# Refining a minibinder against a PTS transporter IIB subunit

The binder covers a mostly helical patch on the target, where exposed methionine and leucine side chains lie among polar and charged ones. The target is subunit IIB of a PTS system mannose/fructose/N-acetylgalactosamine transporter from Bacillales, and the binder is a 66-residue miniprotein that meets it with two helices. All structures and outcomes here are computed predictions, untested by experiment.

Target sequence: MKIVLTRVDGRLIHGQVAVAWTRTTGAEHIMVIHDQSAKDEMQKMLLELATPSGVSLSILTVKEGVEKLKSGALTGKYMLLFKNPHDIITLLDQGVELTEVNIGGMYHEDGKEKIDNALFVGEDDRKVLKELSSRGVHLYYQVAPMNAKEDLAKKLGF

Starting binder sequence: NELEYLISDFPELVEIIRDFIINKIEELENGEDEEEIARKIRNFARKVKKVIKEMIKLAKKIARSQ

This is the structural model for those sequences.
Amino acid sequence: MKIVLTRVDGRLIHGQVAVAWTRTTGAEHIMVIHDQSAKDEMQKMLLELATPSGVSLSILTVKEGVEKLKSGALTGKYMLLFKNPHDIITLLDQGVELTEVNIGGMYHEDGKEKIDNALFVGEDDRKVLKELSSRGVHLYYQVAPMNAKEDLAKKLGF
Amino acid sequence: NELEYLISDFPELVEIIRDFIINKIEELENGEDEEEIARKIRNFARKVKKVIKEMIKLAKKIARSQ
């Protein structure tokens, strides 16, 4: 198993971005790790519909994602998708090794500060992102493969 | 009506369909195999139909006044 991309995107899978990333990375599998999505049948059907042809989709709870990633049974190239960075802390706490994370989209909500077009962060977000960086995870902001990678610690001043 | 209500609750579906169409137009412009594109479109249409059927079923549960 090779993790070719670990991405946070508040929209999880959306059409042209998903196609571009799977083509660029060569990902054969998309693993969505998000408790609520894993338990919502309509959301799962919409995610299936948004997934590029020829790419498999798994939609897992955080617990299921940890189990799968630690199993040693996975083969091929994987793109991991998270709705928020908080769940990545849980994976690290559970012994899943991740060395870099693409922050692809964190979207507006009341009380969040706009840092970039697809990067809105609140206080809790800043704490989690700083925690990830302090654990040695390289964070970069990049919405689509055509965009330049931007060091997130530098963008957020930590 | 029920369909308008469903569409307002699931705007993602419209976006997904639009993005799929744009991607297939791009594949045609790049000279990809037309029969393969047609197969992908047929498969996508089947999946959309399934999603719409489930949306209608959910709307009927919510209405309860049928």
């Amino acid at each position: 198993m090779k993790i070719v991309l670990t991405r946070v995107d508040g929209r999880l899978i959306h059409g042209q971005v998903a196609v571009a990333w799977t083509r660029t990375t060569g990902a054969e599998h998309i693993m969505v790790i998000h408790d609520q999505s894993a338990k919502d049948e309509m959301q799962k059907m919409l995610l299936e519909l948004a997934t590029p042809s020829g790419v498999s989709l798994s939609i897992l709870t955080v617990k299921e994602g940890v189990e799968k990633l630690k199993s040693g049974a996975l083969t091929g190239k994987y793109m991991l998708l998270f709705k928020n960075p908080h769940d990545i802390i849980t994976l690290l706490d559970q012994g899943v090794e991740l060395t870099e994370v693409n922050i692809g989209g964190m979207y507006h909500e009341d009380g969040k500060e706009k840092i970039d077009n697809a990067l809105f962060v609140g206080e809790d977000d800043r704490k989690v992102l700083k925690e990830l960086s302090s654990r040695g995870v390289h964070l970069y902001y990049q919405v689509a493969p055509m965009n330049a990678k931007e060091d997130l610690a530098k963008k957020l001043g930590f | 009506n029920e369909l308008e209500y469903l569409i307002s609750d699931f705007p993602e579906l419209v976006e997904i369909i639009r993005d799929f169409i744009i991607n297939k137009i791009e594949e045609l412009e790049n000279g990809e195999d037309e029969e393969e594109i047609a197969r992908k479109i047929r498969n996508f249409a089947r999946k959309v139909k399934k999603v719409i059927k489930e949306m209608i079923k959910l709307a009927k549960k919510i209405a309860r006044s049928q």

At the start, binder helix 1 runs across target M42, L46, L49 and A50, then on toward G15 and V19, and forms salt bridges with target R11 and R23. Helix 2 lies along target M42, M45, L49 and S53.

Each trial mutates the working design, meaning the best binder so far, and is compared with it. Mutations are carried forward only when the variant outperforms it.

## Trial 1: Position 44

The first mutation is F to Y at position 44, in helix 2, where the phenylalanine rests against target L49. In silico, the variant matches the working design, so F44 stays.

Tyrosine keeps the L49 contact, which suggests that the ring does the work and the hydroxyl adds little. Elsewhere, binder D9 settles against target M42 and L46, while binder F10 and K40 lose their contacts.

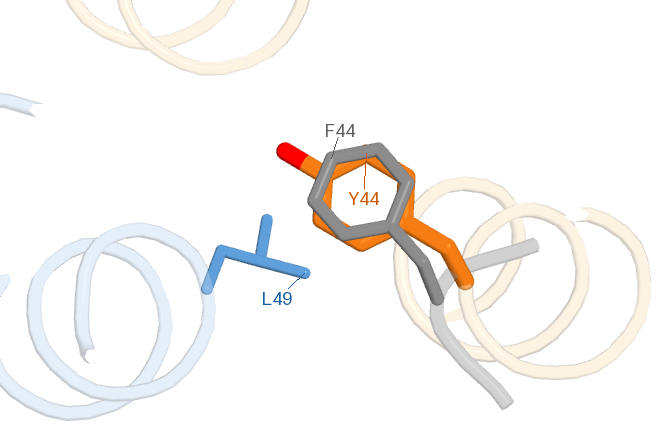
F to Y at position 44 beside target L49, with the old side chain in gray, the new one in orange and the target in blue. These views use one predicted model apiece and draw its polar contacts as dashes; the description keeps to bonds found in a majority of the models.

## Trial 2: Position 44

The same ring on target L49 is now replaced by a branched side chain, F to V at position 44. This variant underperforms in silico.

Valine only grazes L49. It is hydrophobic, but probably too short to span a gap that both phenylalanine and tyrosine fill.

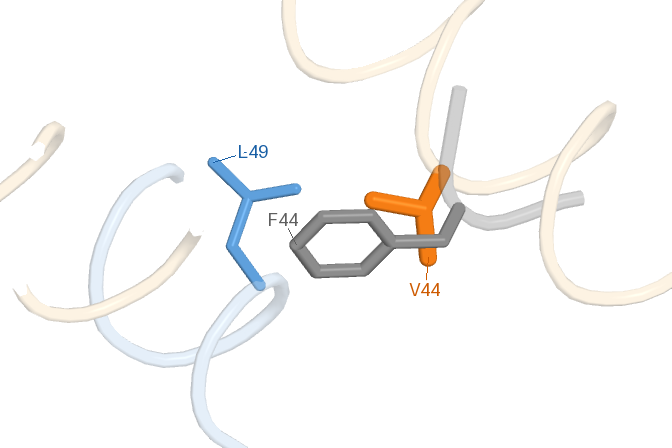
F to V at position 44, with target L49.

## Trial 3: Position 55

Farther along helix 2, M to Y at position 55 changes a residue that lies against target M42. The computed result is a tie, and methionine remains.

Tyrosine also lies against M42. A flexible chain and a flat ring seem to cover it about equally well.

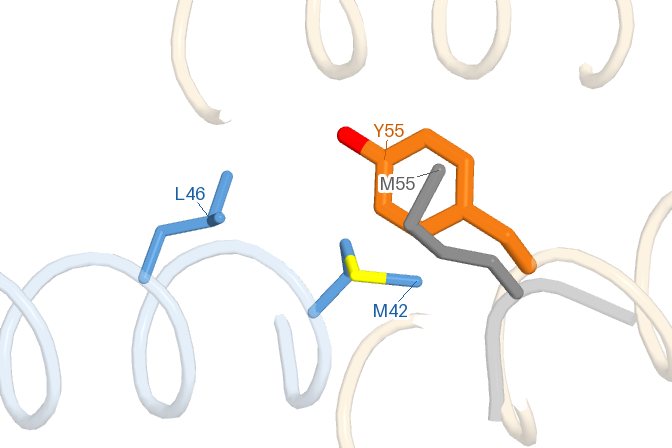
M to Y at position 55, near target M42 and L46.

## Trial 4: Position 54

The mutation E to Y at position 54 replaces a helix 2 glutamate that leans on target M45. It outperforms the working design in silico, and Y54 is carried forward.

Tyrosine keeps M45 and extends to target E41 and M42. Its ring probably covers the methionines better, and removing a negative charge near E41 may help. Binder K50 draws away from M45. Binder D9 also takes over from F10 at M42, but that happens in the earlier trials too, so it is unlikely to explain the gain.

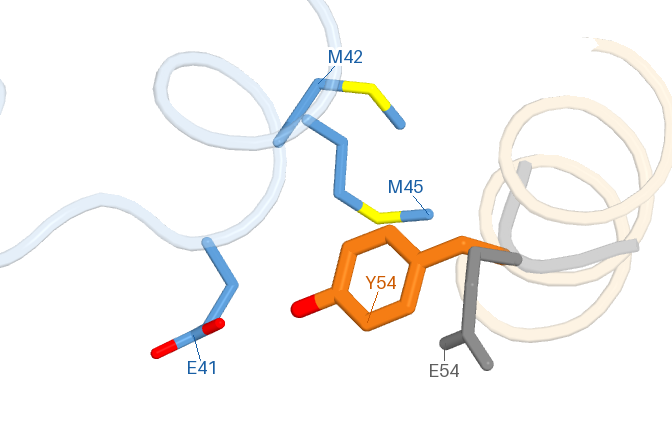
E to Y at position 54, with target E41, M42 and M45.

## Trial 5: Positions 19, 44 and 50

This trial combines D to T at position 19, F to L at position 44 and K to A at position 50. In helix 1, D19 touches target G15; in helix 2, F44 covers target L49 and K50 skims target M45. The combination underperforms by a wide margin in silico.

T19 still touches G15 and A50 still skims M45, but L44 hardly reaches L49, and binder V48 loses its contact there too. Uncovering L49 is a plausible cause, as in trial 2, though no single mutation can be blamed.

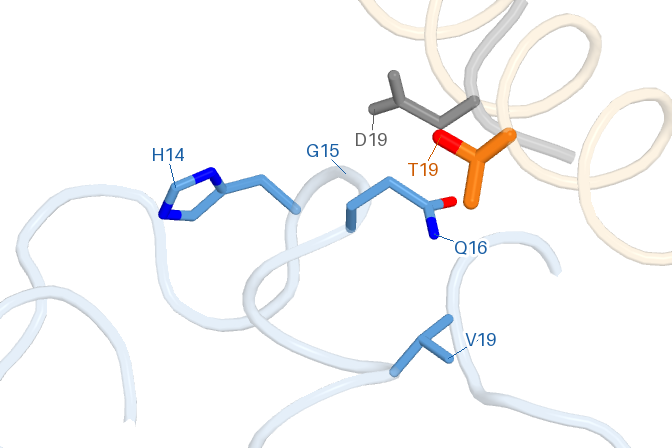
D to T at position 19, among target H14, G15, Q16 and V19.

## Trial 6: Position 47

Next comes K to L at position 47, in helix 2. The lysine lies against target L49 and forms a salt bridge with target E48. In silico, leucine underperforms, so K47 is retained.

The L49 contact survives, but the salt bridge is gone. Lysine likely suits this spot because it offers both a hydrocarbon stem for L49 and a positive tip for E48.

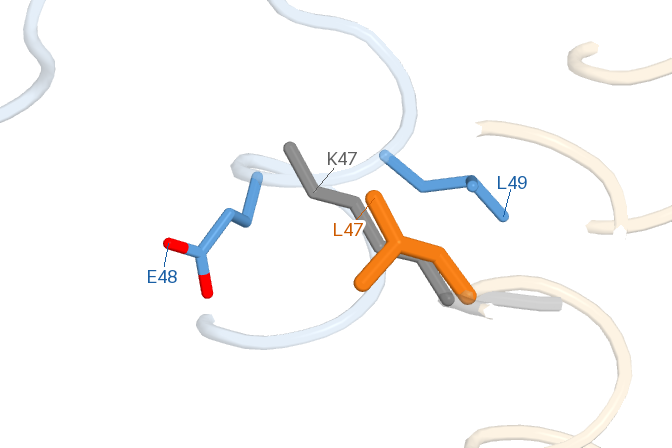
K to L at position 47, beside target E48 and L49.

## Trial 7: Position 9

In helix 1, D to Y at position 9 alters a residue resting on target M42 and L46. The variant is level with the working design in silico and is not adopted.

Y9 keeps those contacts, packs against target Q43 and hydrogen-bonds to target D40 and Q43. Binder Y5 also bonds to D40. The added contacts bring no predicted benefit, perhaps because exposed hydrogen bonds merely replace bonds to water.

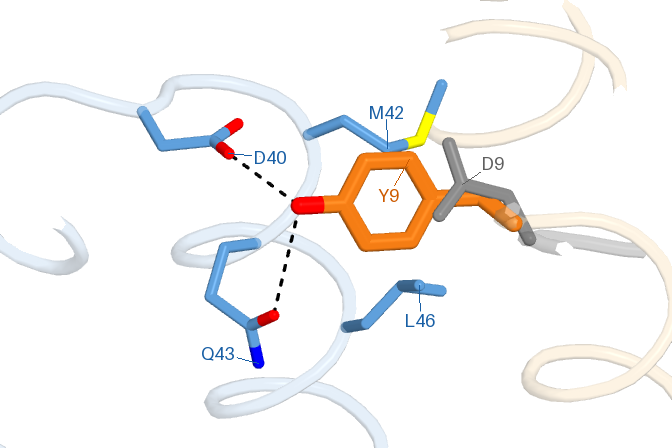
D to Y at position 9, with target D40, M42, Q43 and L46.

## Trial 8: Position 22

The mutation I to L at position 22 reshapes a helix 1 side chain that only brushes target Q16. Performance in silico is essentially unchanged, and I22 stays.

Leucine brushes Q16 just as lightly, so its different branching probably has little to act on.

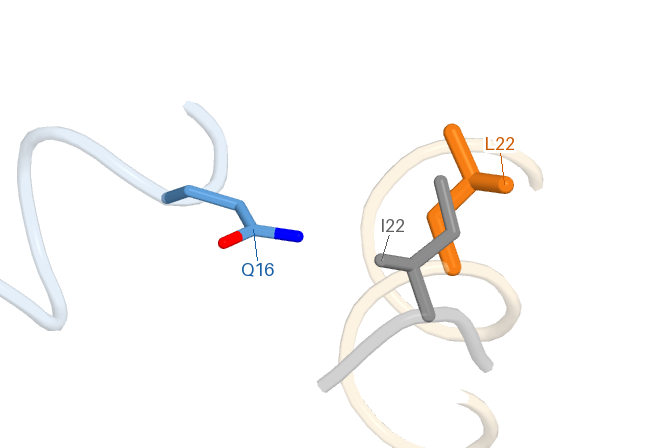
I to L at position 22, near target Q16.

## Trial 9: Positions 13, 48 and 58

Here the mutations are L to F at position 13, V to T at position 48 and L to P at position 58. L13, in helix 1, sits on target L46; in helix 2, V48 sits on target L49 and L58 grazes target M42. Together they underperform in silico.

F13 reaches both L46 and L49, T48 nearly loses L49, and P58 has no lasting contact. Binder E27 and E32 pair with target R23, without rescuing the design. Crowding at 13, polarity at 48 and proline's tendency to break helices could each contribute.

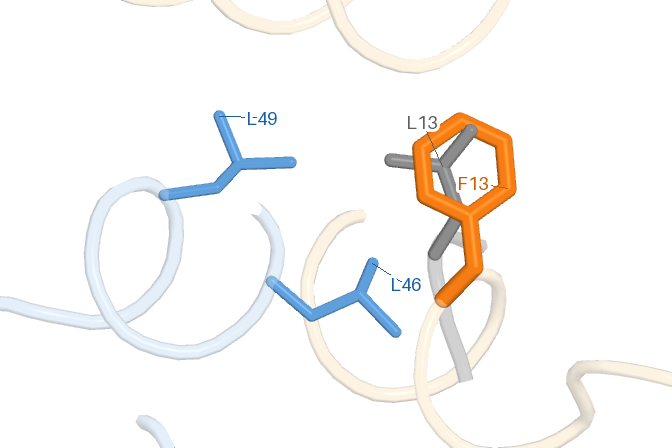
L to F at position 13, with target L46 and L49.

## Trial 10: Position 13

A single mutation, L to Y at position 13, replaces the leucine on target L46. The variant underperforms heavily in silico.

Tyrosine touches target L49 as well as L46, so the contacts alone do not explain the drop. The site may have too little room for a ring, or no partner for a buried hydroxyl.

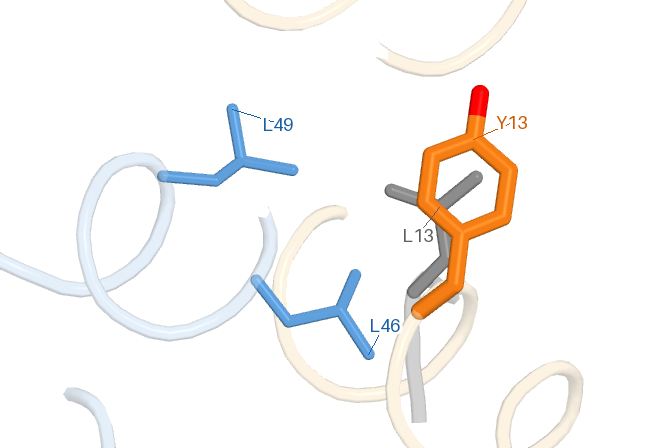
L to Y at position 13, with target L46 and L49.

## Trial 11: Position 48

With V to K at position 48, a long, charged side chain replaces the valine against target L49. In silico, this design greatly underperforms the working design.

K48 still touches L49, but binder K47 no longer does, and binder D9 leaves target M42 and L46. The likely cost is placing a charge in a hydrophobic patch and disturbing the packing around it.

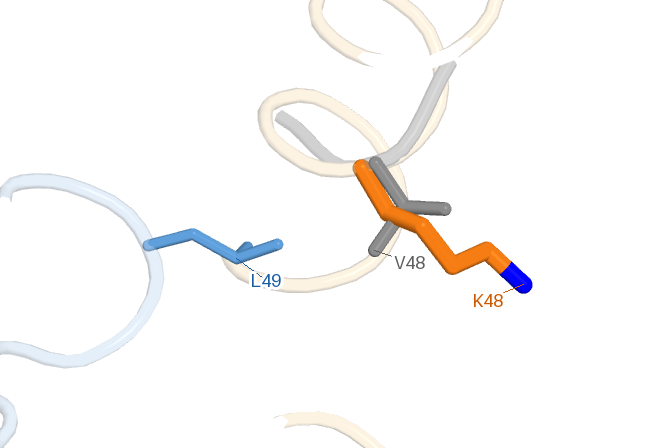
V to K at position 48, beside target L49.

## Trial 12: Positions 9, 51 and 54

This variant carries D to A at position 9, V to A at position 51 and Y to E at position 54. Beforehand, D9 contacts target M42 and L46, V51 in helix 2 contacts M45, and Y54 spans E41, M42 and M45. The set underperforms in silico.

Both alanines make only glancing contact, and E54 keeps the methionines but loses E41. New contacts from binder Y5 and K50 do not compensate. Undoing trial 4 probably matters, though the shortened side chains may share the blame.

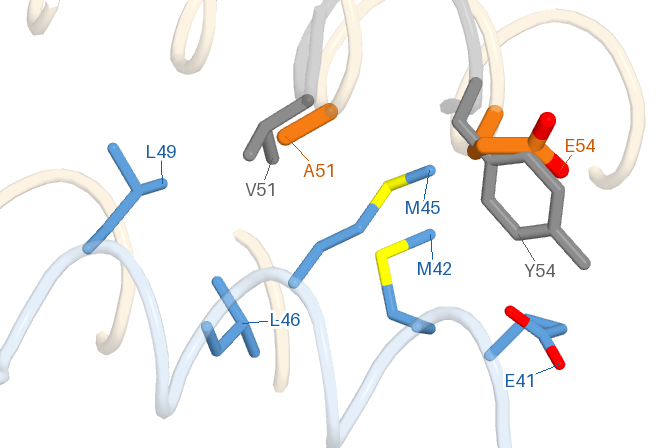
Y to E at position 54 and V to A at position 51, with target E41, M42, M45, L46 and L49.

## Trial 13: Positions 9, 23 and 51

The mutations are D to S at position 9, N to I at position 23 and V to T at position 51. D9 contacts target M42 and L46, N23 in helix 1 contacts V19, and V51 contacts M45. In silico the trio outperforms the working design, and all three are kept.

S9 holds only M42, I23 adds target Q16, and T51 adds target L49. Binder Y5 now hydrogen-bonds to target D40 and rests on M42. Isoleucine plausibly suits the nonpolar V19 better than asparagine does, but the gain belongs to the group.

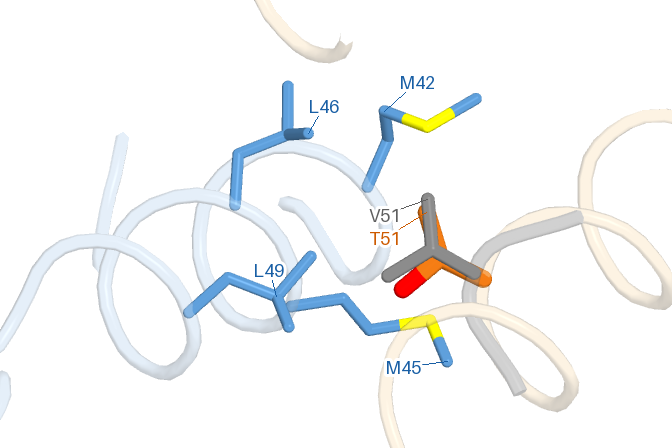
V to T at position 51, among target M42, M45, L46 and L49.

## Trial 14: Position 40

In helix 2, K to Q at position 40 changes a residue that touches S53 in a target loop. Glutamine outperforms lysine in silico and joins the working design.

Q40 keeps the contact, and binder K24 gains a hydrogen bond to S53. Removing a nearby positive charge may let K24 approach, so the benefit could come through a neighbor.

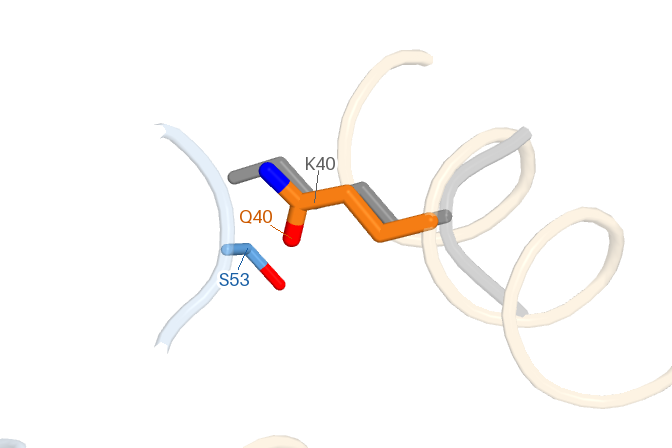
K to Q at position 40, beside target S53.

## Trial 15: Position 53

The mutation K to R at position 53 affects a binder helix 2 residue with no stable target contact. The two designs perform alike in silico, and lysine stays.

Arginine finds no partner either. Keeping the same charge away from the interface apparently changes little.

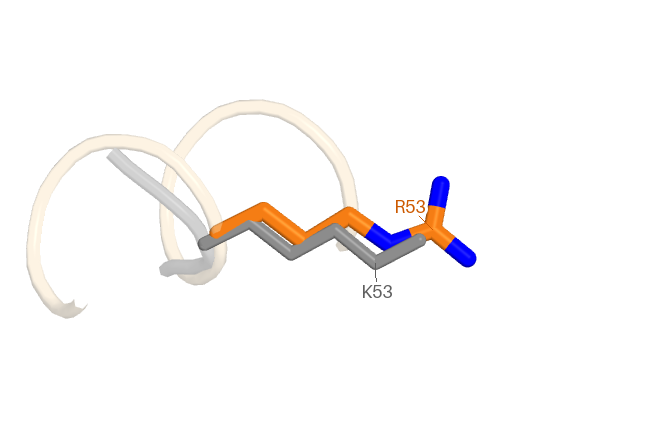
K to R at position 53, with no target residue near enough to draw.

## Trial 16: Position 26

On helix 1, E to Q at position 26 neutralizes a residue that has no consistent contact with the target. The outcome in silico is even, leaving E26 in place.

Glutamine likewise stays clear of the target, suggesting that this charge matters little to the interface.

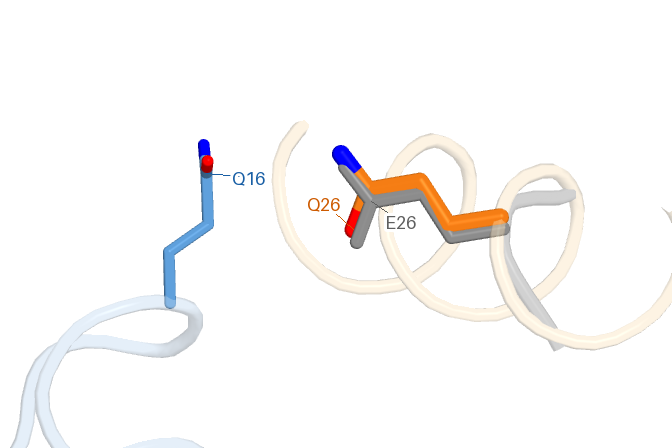
E to Q at position 26, near target Q16.

## Trial 17: Positions 12, 24 and 55

This trial joins E to A at position 12, K to R at position 24 and M to I at position 55. In helix 1, E12 lies on target L46 and K24 bonds to target S53; in helix 2, M55 covers target M42. The resulting design underperforms in silico.

I55 keeps M42, but A12 scarcely reaches L46 and R24 loses the hydrogen bond. Binder I23 also loses a contact with target G15. Thinner cover on L46 and the missing S53 bond are both plausible causes, which this trial cannot separate.

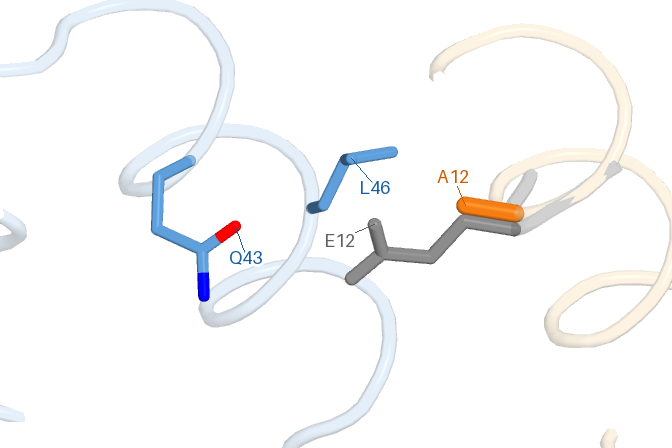
E to A at position 12, with target Q43 and L46.

## Trial 18: Positions 13, 15 and 27

Helix 1 receives L to H at position 13, E to M at position 15 and E to Q at position 27. L13 sits on target L46, while E15 and E27 form salt bridges with target R11 and R23, respectively. In silico, the variant underperforms severely.

H13 still touches L46, but both salt bridges disappear, and binder I23, K24 and K47 lose contacts too. The lost charge pairs and a polar ring against L46 may all contribute.

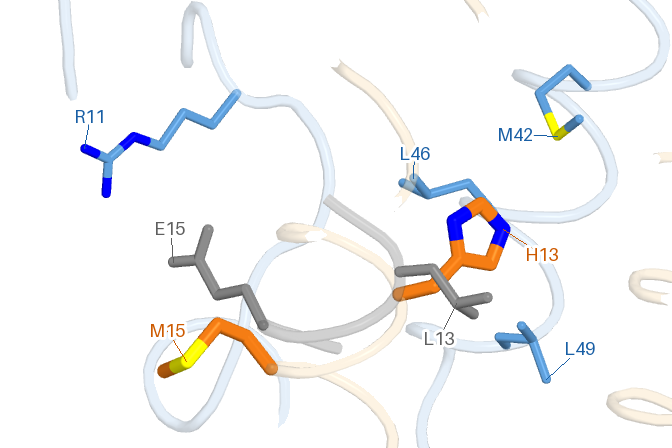
L to H at position 13 and E to M at position 15, with target R11, M42, L46 and L49.

## Trial 19: Position 22

The mutation I to K at position 22 puts a charge where isoleucine lightly brushes target Q16. It is on a par with the working design in silico, so I22 remains.

Lysine makes no lasting target contact, and binder I23 slips off target G15. As in trial 8, position 22 appears peripheral.

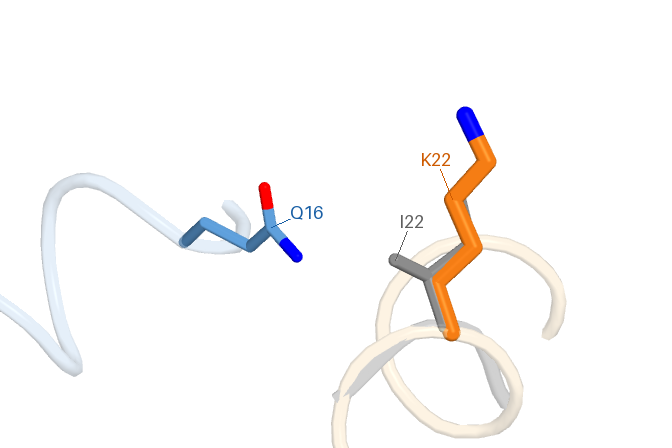
I to K at position 22, near target Q16.

## The final design

The best design overall comes from trial 14. It carries E to Y at position 54, D to S at position 9, N to I at position 23, V to T at position 51 and K to Q at position 40. It far outperforms the starting binder in silico, and its interface is predicted with confidence.

Final binder sequence: NELEYLISSFPELVEIIRDFIIIKIEELENGEDEEEIARQIRNFARKVKKTIKYMIKLAKKIARSQ

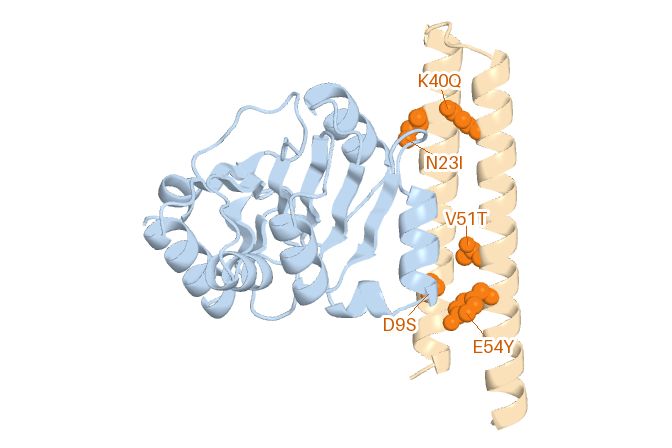
The whole final complex, with the target in pale blue, the binder in pale orange and the side chains that differ from the start as orange spheres.

## What this target wants from a binder

The predictions favor close-fitting nonpolar cover over target M42, M45, L46 and L49. On the binder, that means leucine at 13, an aromatic ring at 44, valine at 48, tyrosine at 54, and methionine or tyrosine at 55. Binder I16 also sits in this core, though it is never varied.

Around the core, they favor lysine at binder position 47 near target E48, and glutamine at 40 with lysine at 24 beside target S53. Serine at 9, isoleucine at 23 and threonine at 51 are favored as a set. The glutamates at 12, 15 and 27, facing target L46, R11 and R23, look worth keeping, although the evidence comes only from combined mutations. Positions 22, 26 and 53 of the binder tolerate the substitutions tried.

The predictions argue against bulky or polar rings at 13, a short side chain at 44, losing the positive charge at 47 and adding one at 48. They favor side chains whose size and polarity fit their part of the surface, and touching more of the target is not enough by itself.